# Mutating a nanobody against a peptidyl-prolyl cis-trans isomerase

Target, peptidyl-prolyl cis-trans isomerase: MSELIIEDVTEGSGPEAKSGQQVSVHYTGWLKDNGQKFDSSKDRGQPFSFPLGAGHVIKGWDQGVQGMKVGGTRKLTIPAELGYGTRGAGGVIPPNATLVFEVELLGIN

Starting nanobody binder, numbered sequentially: QVQLQESGGGLVQAGGSLRLSCAASGSTDNINTMGWYRQAPGKQREFVAISHDGSTRYAGSVKGRFTISRDNAKNTVYLQMNSLEPEDTAVYYCNVFRGVIEYWGQGTQVTVSA

Predicted complex (target, then binder):
């Protein structure tokens, strides 16, 4: 059984993100097994905003973004059970994939 | 949240064509991937086509017959289905993938008669 691995790459100095808050991030996601990037908000030139803890993102994000401080960056290694499971997603995430994200918290609204 | 509404399904004779549409509404900023899946009776839902960051990809069984396109201004994806065969009969689902969450439409029935 794999577990969520949270690594603080840079600890931020701003407010801490908590469940129920609207947060804004930049992120890049890769497949762990082959290193292939499948998504990045930086490629679109726009931050991604979501309500933390509300199930608007995969479980590994709702768990792993909690407690980040604005200005910080976390590396999240997300097992399939907390990502897209045995089904995969979007034609780009294979079944049983472990995902790696780098997430930079830009703000809390 | 994103809401997806498919349209364009129906009954068609083998060799015919249909064009499916799927409009996304709600919190539609930063949608990078839209696509189509299908589920025939008694079978698992299967990939048909995606449009991801300006690139397209197709299942082998539909390549050359189906064309995906999108109108980013309307957040709408289309599936042009040509040379339809009875084995294309299925419920076709629109899918939106944002890298960190996935949304599904309710599906539209496509039936191809011999």
């Amino acid at each position: 059984m794999s577990e969520l691995i949270i690594e603080d790459v840079t600890e931020g100095s701003g407010p801490e993100a908590k469940s129920g808050q609207q947060v804004s991030v930049h992120y890049t996601g890769w497949l762990k097994d082959n290193g292939q990037k499948f998504d990045s908000s930086k490629d679109r030139g726009q931050p991604f905003s979501f309500p933390l803890g509300a199930g608007h993102v995969i479980k590994g994000w709702d768990q792993g973004v909690q407690g980040m401080k604005v200005g910080g960056t976390r590396k999240l290694t997300i097992p399939a059970e907390l990502g897209y499971g045995t089904r995969g997603a979007g034609g780009v995430i294979p079944p049983n994939a472990t995902l790696v994200f780098e997430v930079e918290l830009l703000g809390i609204n | 949240q994103v809401q997806l509404q498919e349209s364009g399904g129906g009954l068609v004779q083998a060799g015919g064509s249909l064009r499916l549409s799927c409009a996304a509404s709600g919190s539609t900023d930063n949608i990078n991937t839209m696509g189509w899946y299908r589920q025939a009776p008694g079978k698992q839902r299967e990939f048909v086509a995606i449009s991801h960051d300006g690139s397209t990809r197709y299942a082998g069984s539909v390549k050359g017959r189906f064309t995906i396109s999108r109108d980013n201004a309307k957040n709408t994806v289309y599936l042009q289905m040509n040379s339809l065969e009875p084995e294309d009969t299925a419920v076709y689902y629109c899918n939106v993938f944002r890298g960190v969450i996935e949304y599904w439409g309710q599906g539209t029935q496509v039936t191809v008669s011999a």

All structures here are predicted, and the binding outcomes are computed from their interfaces rather than measured.

## Mutant 1: N30G/I50P

The reference, meaning the best design so far, is the starting nanobody. Its N30 (CDR1) hydrogen-bonds to target R44, and its I50 (CDR2) grazes target G90, G91 and V92. Is N30G/I50P predicted to disrupt association?

Result: No, predicted association is essentially unaffected, and the reference stays. The hydrogen bond disappears, but binder T33 and F47 settle against target G90 and G91 respectively, perhaps compensating.

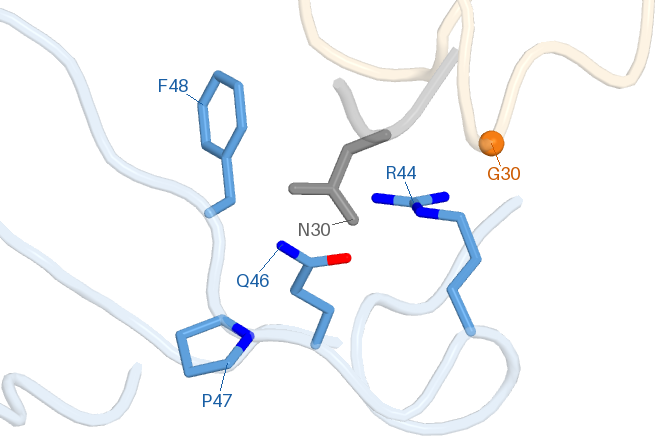
N30G near target R44 and F48, with the old side chain gray, the new orange and target residues blue. Each close-up shows one of several predicted models, with close polar atoms joined by dashes; the text follows the consensus of the predictions, so the two can differ.

## Mutant 2: F97L/V100L

In CDR3, binder F97 rests against target F38, Y84, A89, V92 and I93. Binder V100 sits among target Y27, F48, V57, W61 and F101. Might F97L/V100L make a weaker binder?

Result: Not weaker, just about equivalent in the prediction, so neither mutation is kept. L97 makes only light contact, while L100 packs against target I58, W61 and F101. Both remain hydrophobic, which may explain the tolerance.

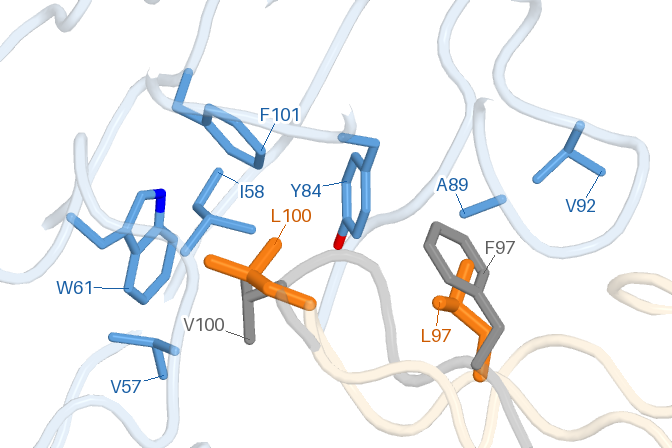
F97L/V100L with target W61, Y84, V92 and F101.

## Mutant 3: F97E/V100I

Binder F97 and V100 both meet largely nonpolar target surfaces, around Y84 and W61 respectively. Is F97E/V100I affinity-enhancing, affinity-reducing or affinity-neutral?

Result: Affinity-reducing, by prediction. No reliable binding pose emerges. Burying glutamate's charge is a plausible cost, although isoleucine's contribution cannot be separated from it.

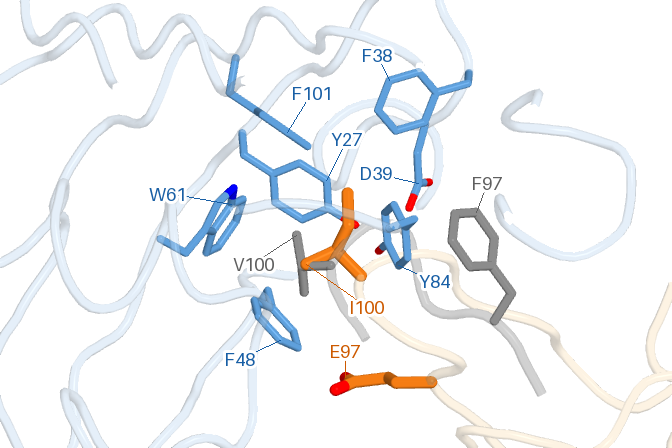
F97E/V100I with target F38, F48, W61 and Y84.

## Mutant 4: N32Q/F97P

Binder N32 (CDR1) hydrogen-bonds to target D39, and binder F97 covers the patch around target Y84 and V92. Does N32Q/F97P strengthen or weaken the complex?

Result: It weakens the modelled complex, leaving the pose uncertain. Proline could distort the base of CDR3, and the longer glutamine could misplace a hydrogen bond.

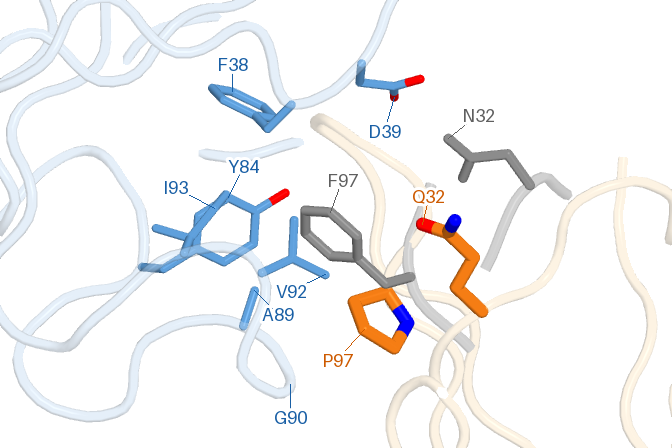
N32Q/F97P with target D39, Y84 and V92.

## Mutant 5: R57G/F97D

Binder R57 (CDR2) hydrogen-bonds to the backbone of target G91, while binder F97 packs against nearby target A89 and V92. Is R57G/F97D expected to disrupt association?

Result: Yes, predicted association is disrupted, with no dependable pose. Glycine removes a hydrogen-bonding side chain and aspartate brings charge to a nonpolar patch, so either could be responsible.

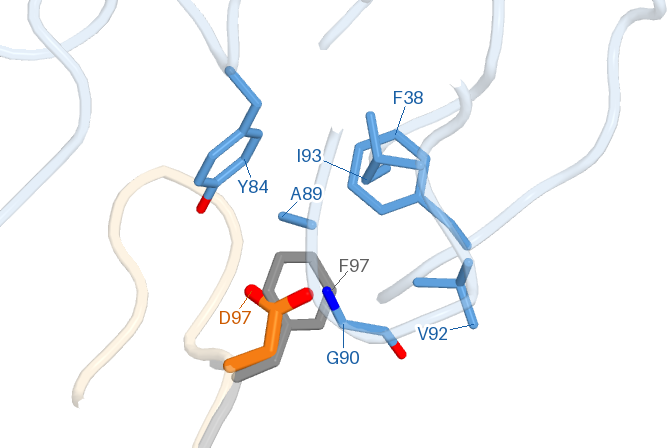
F97D, overlaid on the reference pose, with target F38, Y84 and V92.

## Mutant 6: I50H

Binder I50 only brushes the target's G90–V92 loop. Would I50H make this a weaker binder?

Result: No, predicted binding is about equivalent, and I50 stays. Histidine packs against target G91, but this added contact apparently offers little.

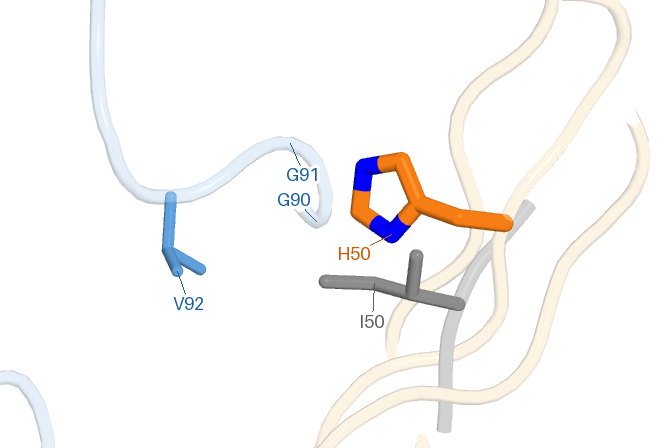
I50H beside target G90, G91 and V92.

## Mutant 7: F97P/R98I

Binder F97 lies against the target's Y84 patch. Its neighbour R98 packs against target F48 and hydrogen-bonds through its backbone to target Y27. How should F97P/R98I be categorised: affinity-enhancing, affinity-reducing or affinity-neutral?

Result: Affinity-reducing in the prediction, which finds no trustworthy pose. Both mutants containing P97 fare poorly, suggesting a backbone problem, though each carries a second mutation.

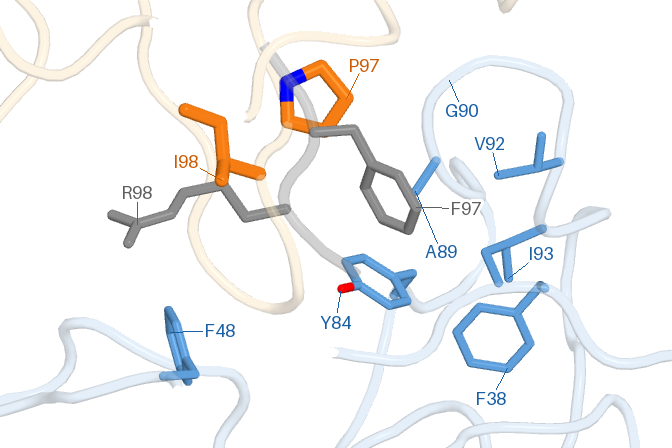
F97P/R98I with target F38, F48 and Y84.

## Mutant 8: F97Y/R98L

Binder F97 touches target F38, Y84 and V92, and binder R98 leans on target F48. Does F97Y/R98L strengthen or weaken the complex?

Result: It is predicted to weaken it, and the pose is unresolved. Tyrosine's hydroxyl may crowd the nonpolar patch, or leucine may be a poor substitute for arginine's long reach.

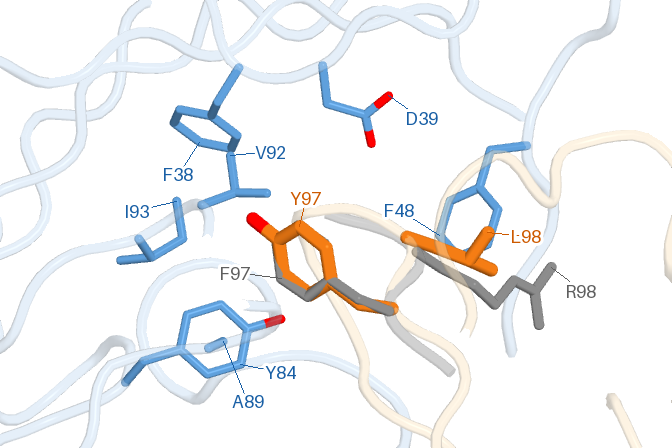
F97Y/R98L with target F38, F48, Y84 and V92.

## Mutant 9: D53Y/R98Y

Binder D53 (CDR2) has no stable target contact, while binder R98 meets target Y27 and F48. Does D53Y/R98Y disrupt association?

Result: No, predicted association is promoted, and this mutant becomes the reference. Y53 packs against and hydrogen-bonds to target D43. Y98 retains arginine's contacts and adds packing against target R44. Binder N30 and N32 lose their hydrogen bonds to target R44 and D39. The gain plausibly comes from removing a negative charge near target D43, a positive one near target R44, or both.

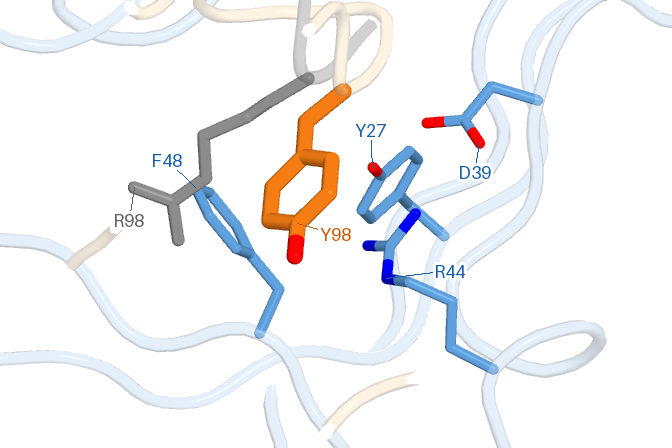
R98Y with target Y27, D39, R44 and F48.

## Mutant 10: T33D/I50L

In the new reference, binder T33 (CDR1) skims target V92, and binder I50 packs against target G90. Might T33D/I50L give a weaker binder?

Result: Yes, a far weaker binder is predicted, with no credible pose. Aspartate may be costly to bury against this uncharged loop, though leucine's different shape could also matter.

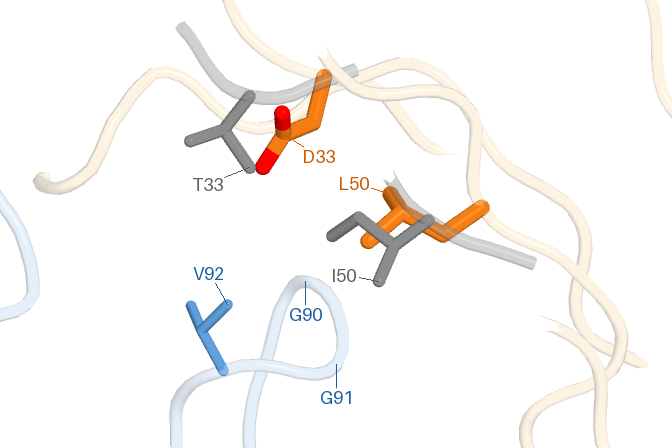
T33D/I50L beside target G90, G91 and V92.

## Mutant 11: Y53R/Y98N

Binder Y53 hydrogen-bonds to target D43, and binder Y98 lies against target R44 and F48. Is Y53R/Y98N affinity-enhancing, affinity-reducing or affinity-neutral?

Result: Strongly affinity-reducing, as computed, and no pose is well supported. Arginine might seem a natural partner for an aspartate, but any attraction evidently fails to offset losing both aromatic rings.

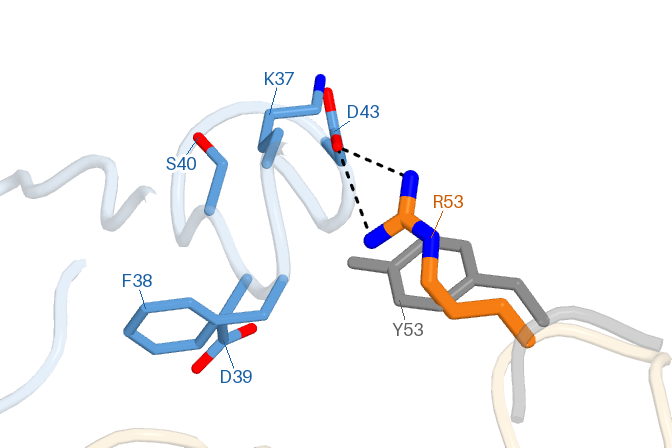
Y53R near target D39, S40 and D43.

## Mutant 12: H52Y

Binder H52 (CDR2) packs against target F38 and V92. Does H52Y strengthen or weaken the complex?

Result: It weakens the predicted complex. Y52 finds no lasting contact, and neighbouring binder Y53 loses its hold on target D43. The larger ring probably fits poorly and shifts CDR2.

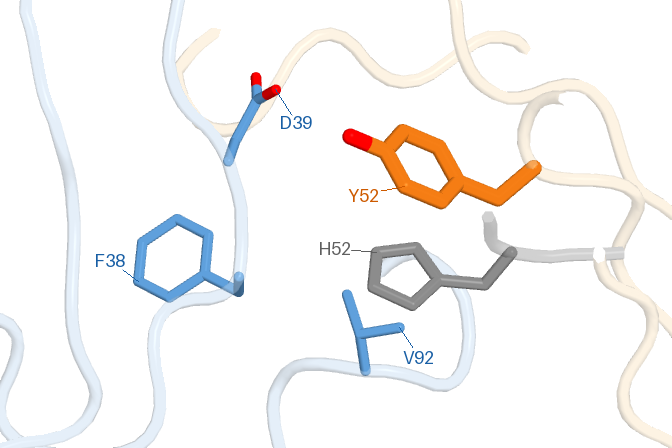
H52Y with target F38, D39 and V92.

## Mutant 13: N32Y/F97D

Binder N32 now only grazes target D43 and R44, while binder F97 still covers the target's Y84 patch. Is N32Y/F97D predicted to disrupt association?

Result: Yes, predicted association is severely disrupted, and no convincing pose remains. Every mutant with an acid at position 97 does poorly, consistent with a nonpolar site, but the bulk of Y32 may contribute here.

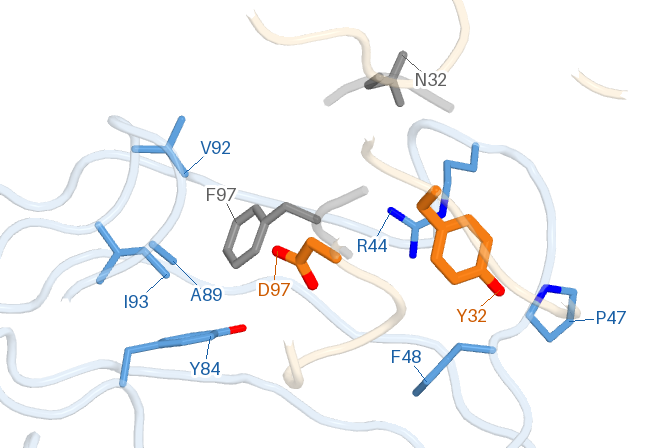
N32Y/F97D with target R44, F48, Y84 and V92.

## Mutant 14: Y53D

Binder Y53 packs against and hydrogen-bonds to target D43. Would Y53D, which restores the starting residue, make a weaker binder?

Result: Yes, a weaker binder in the prediction. D53 sits close to the like charge of target D43, and binder Y98 loses its packing against target R44. This single mutation shows that tyrosine at position 53 matters, probably by supplying contact without repulsion.

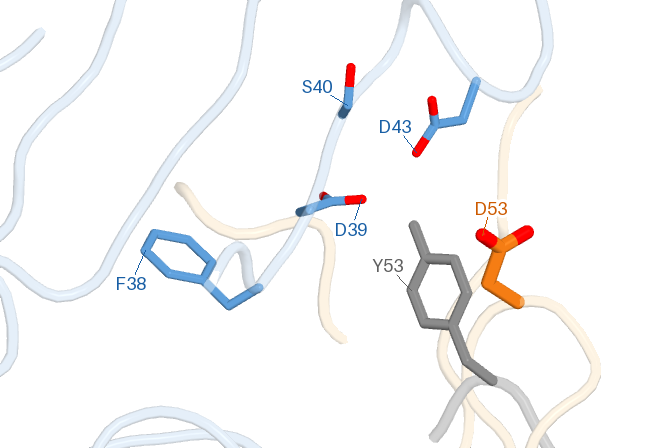
Y53D near target D39, S40 and D43.

## Mutant 15: I50T

Binder I50 rests against target G90. Categorise I50T: affinity-enhancing, affinity-reducing or affinity-neutral?

Result: Affinity-enhancing, by prediction, and T50 joins Y53 and Y98 in the reference. Threonine hydrogen-bonds to the backbone of target G90 and packs against target G91. Glycines leave their backbone accessible, so a small hydroxyl-bearing side chain likely suits this loop. Histidine packs here without forming that bond and brings no clear gain.

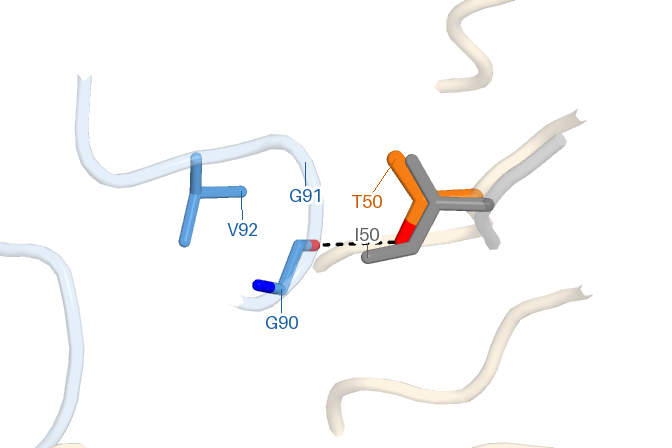
I50T beside target G90, G91 and V92.

## Mutant 16: N30D/Y53D

Binder N30 packs against target R44 and hydrogen-bonds to its backbone, while binder Y53 engages target D43. Does N30D/Y53D strengthen or weaken the complex?

Result: It greatly weakens the modelled complex. D30 still touches target R44 but loses the hydrogen bond, and D53 has no persistent contact. The drop exceeds that of Y53D alone, hinting that D30 adds harm, although the reference has since changed.

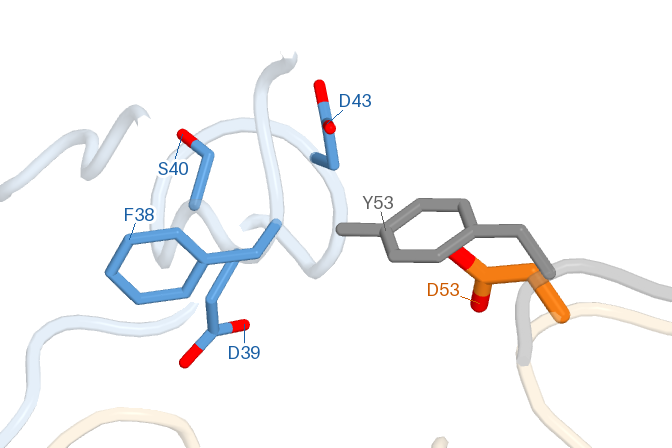
Y53D with target F38, D39, S40 and D43.

## Mutant 17: Y98W/I101V

Binder Y98 packs against target R44 and F48. Binder I101 (CDR3) also touches target F48, and its backbone hydrogen-bonds to target Y84. Does Y98W/I101V disrupt association?

Result: Yes, predicted association is reduced. V101 preserves isoleucine's contacts, but W98 loses target R44, and binder Y53 switches its hydrogen bond from target D43 to D39. Tryptophan's bulk may be the cause, though valine's role is not isolated.

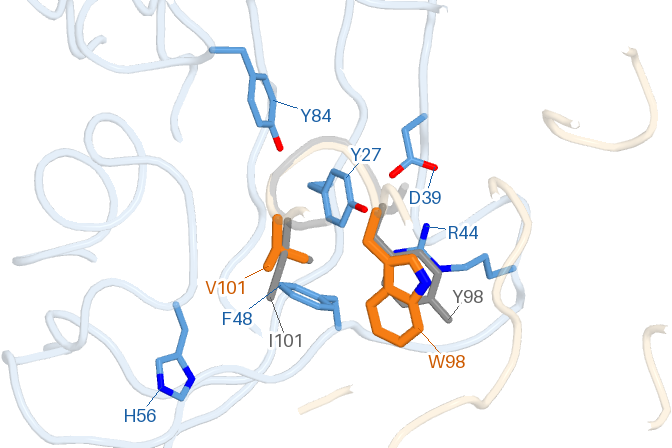
Y98W/I101V with target Y27, R44, F48 and Y84.

## Mutant 18: F97L

Binder F97 contacts target F38, Y84, A89, G90, V92 and I93. Might F97L make a weaker binder?

Result: Not weaker; predicted to be stronger, in fact, and it becomes the reference. L97 packs only against target A89 and G90. Binder Y53 leaves target D43, while binder N30 gains contacts with target R44, P47 and F48.

Leucine's own contacts do not explain the gain, but a smaller nonpolar residue may let the loops reseat. Mutant 2 shows no such benefit from F97L, so V100L or the earlier background may mask it.

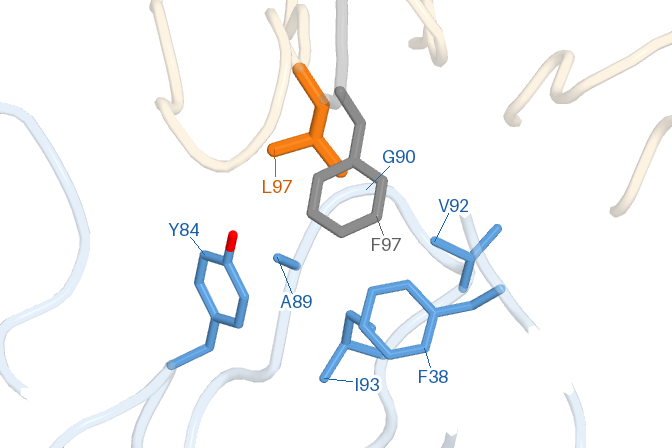
F97L with target Y84, A89, G90 and V92.

## The final design

The best design overall is mutant 18, carrying I50T/D53Y/F97L/R98Y. It is predicted to bind far better than the starting nanobody, with a confidently modelled interface.

Final sequence: QVQLQESGGGLVQAGGSLRLSCAASGSTDNINTMGWYRQAPGKQREFVATSHYGSTRYAGSVKGRFTISRDNAKNTVYLQMNSLEPEDTAVYYCNVLYGVIEYWGQGTQVTVSA

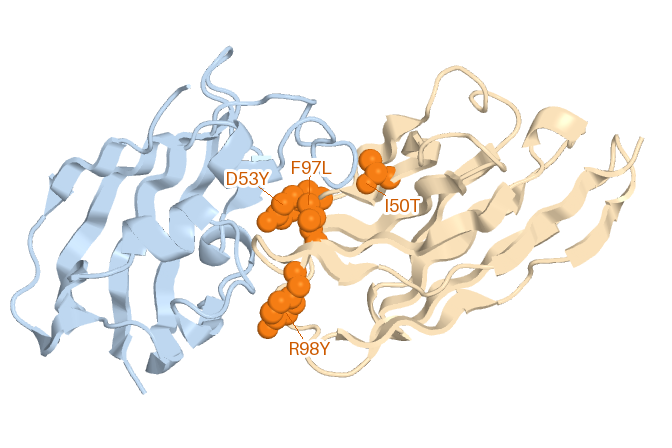
The whole final complex, with the target pale blue, the binder pale orange and the mutated side chains as orange spheres.

## What this target wants from a binder

The predictions favor nonpolar CDR3 side chains against the target's hydrophobic pocket. Binder V100 sits among target F48, V57, W61 and F101, with binder I101 against target F48, H56 and V57. Tyrosine is the favored residue at binder position 98, beside target F48, and leucine at position 97, against target A89 and G90.

At the target's glycine loop, they favor hydrogen bonds to the backbone, supplied by binder Y37, T50 and R57. Along the target's polar D39–R44 stretch, they favor neutral hydrogen-bonding residues. In the final design, binder N30 bonds to target R44, binder N32 to target D39, and binder Y53 to both. Binder H52 reaches the backbone of target F38.

The clearest things to avoid are aspartate at binder position 53 and tyrosine at 52, each tested alone. The predictions also disfavor mutants with acids at binder positions 30, 33 or 97, proline or tyrosine at 97, or isoleucine, leucine, asparagine or tryptophan at 98. These all come from paired mutations, so individual blame remains uncertain.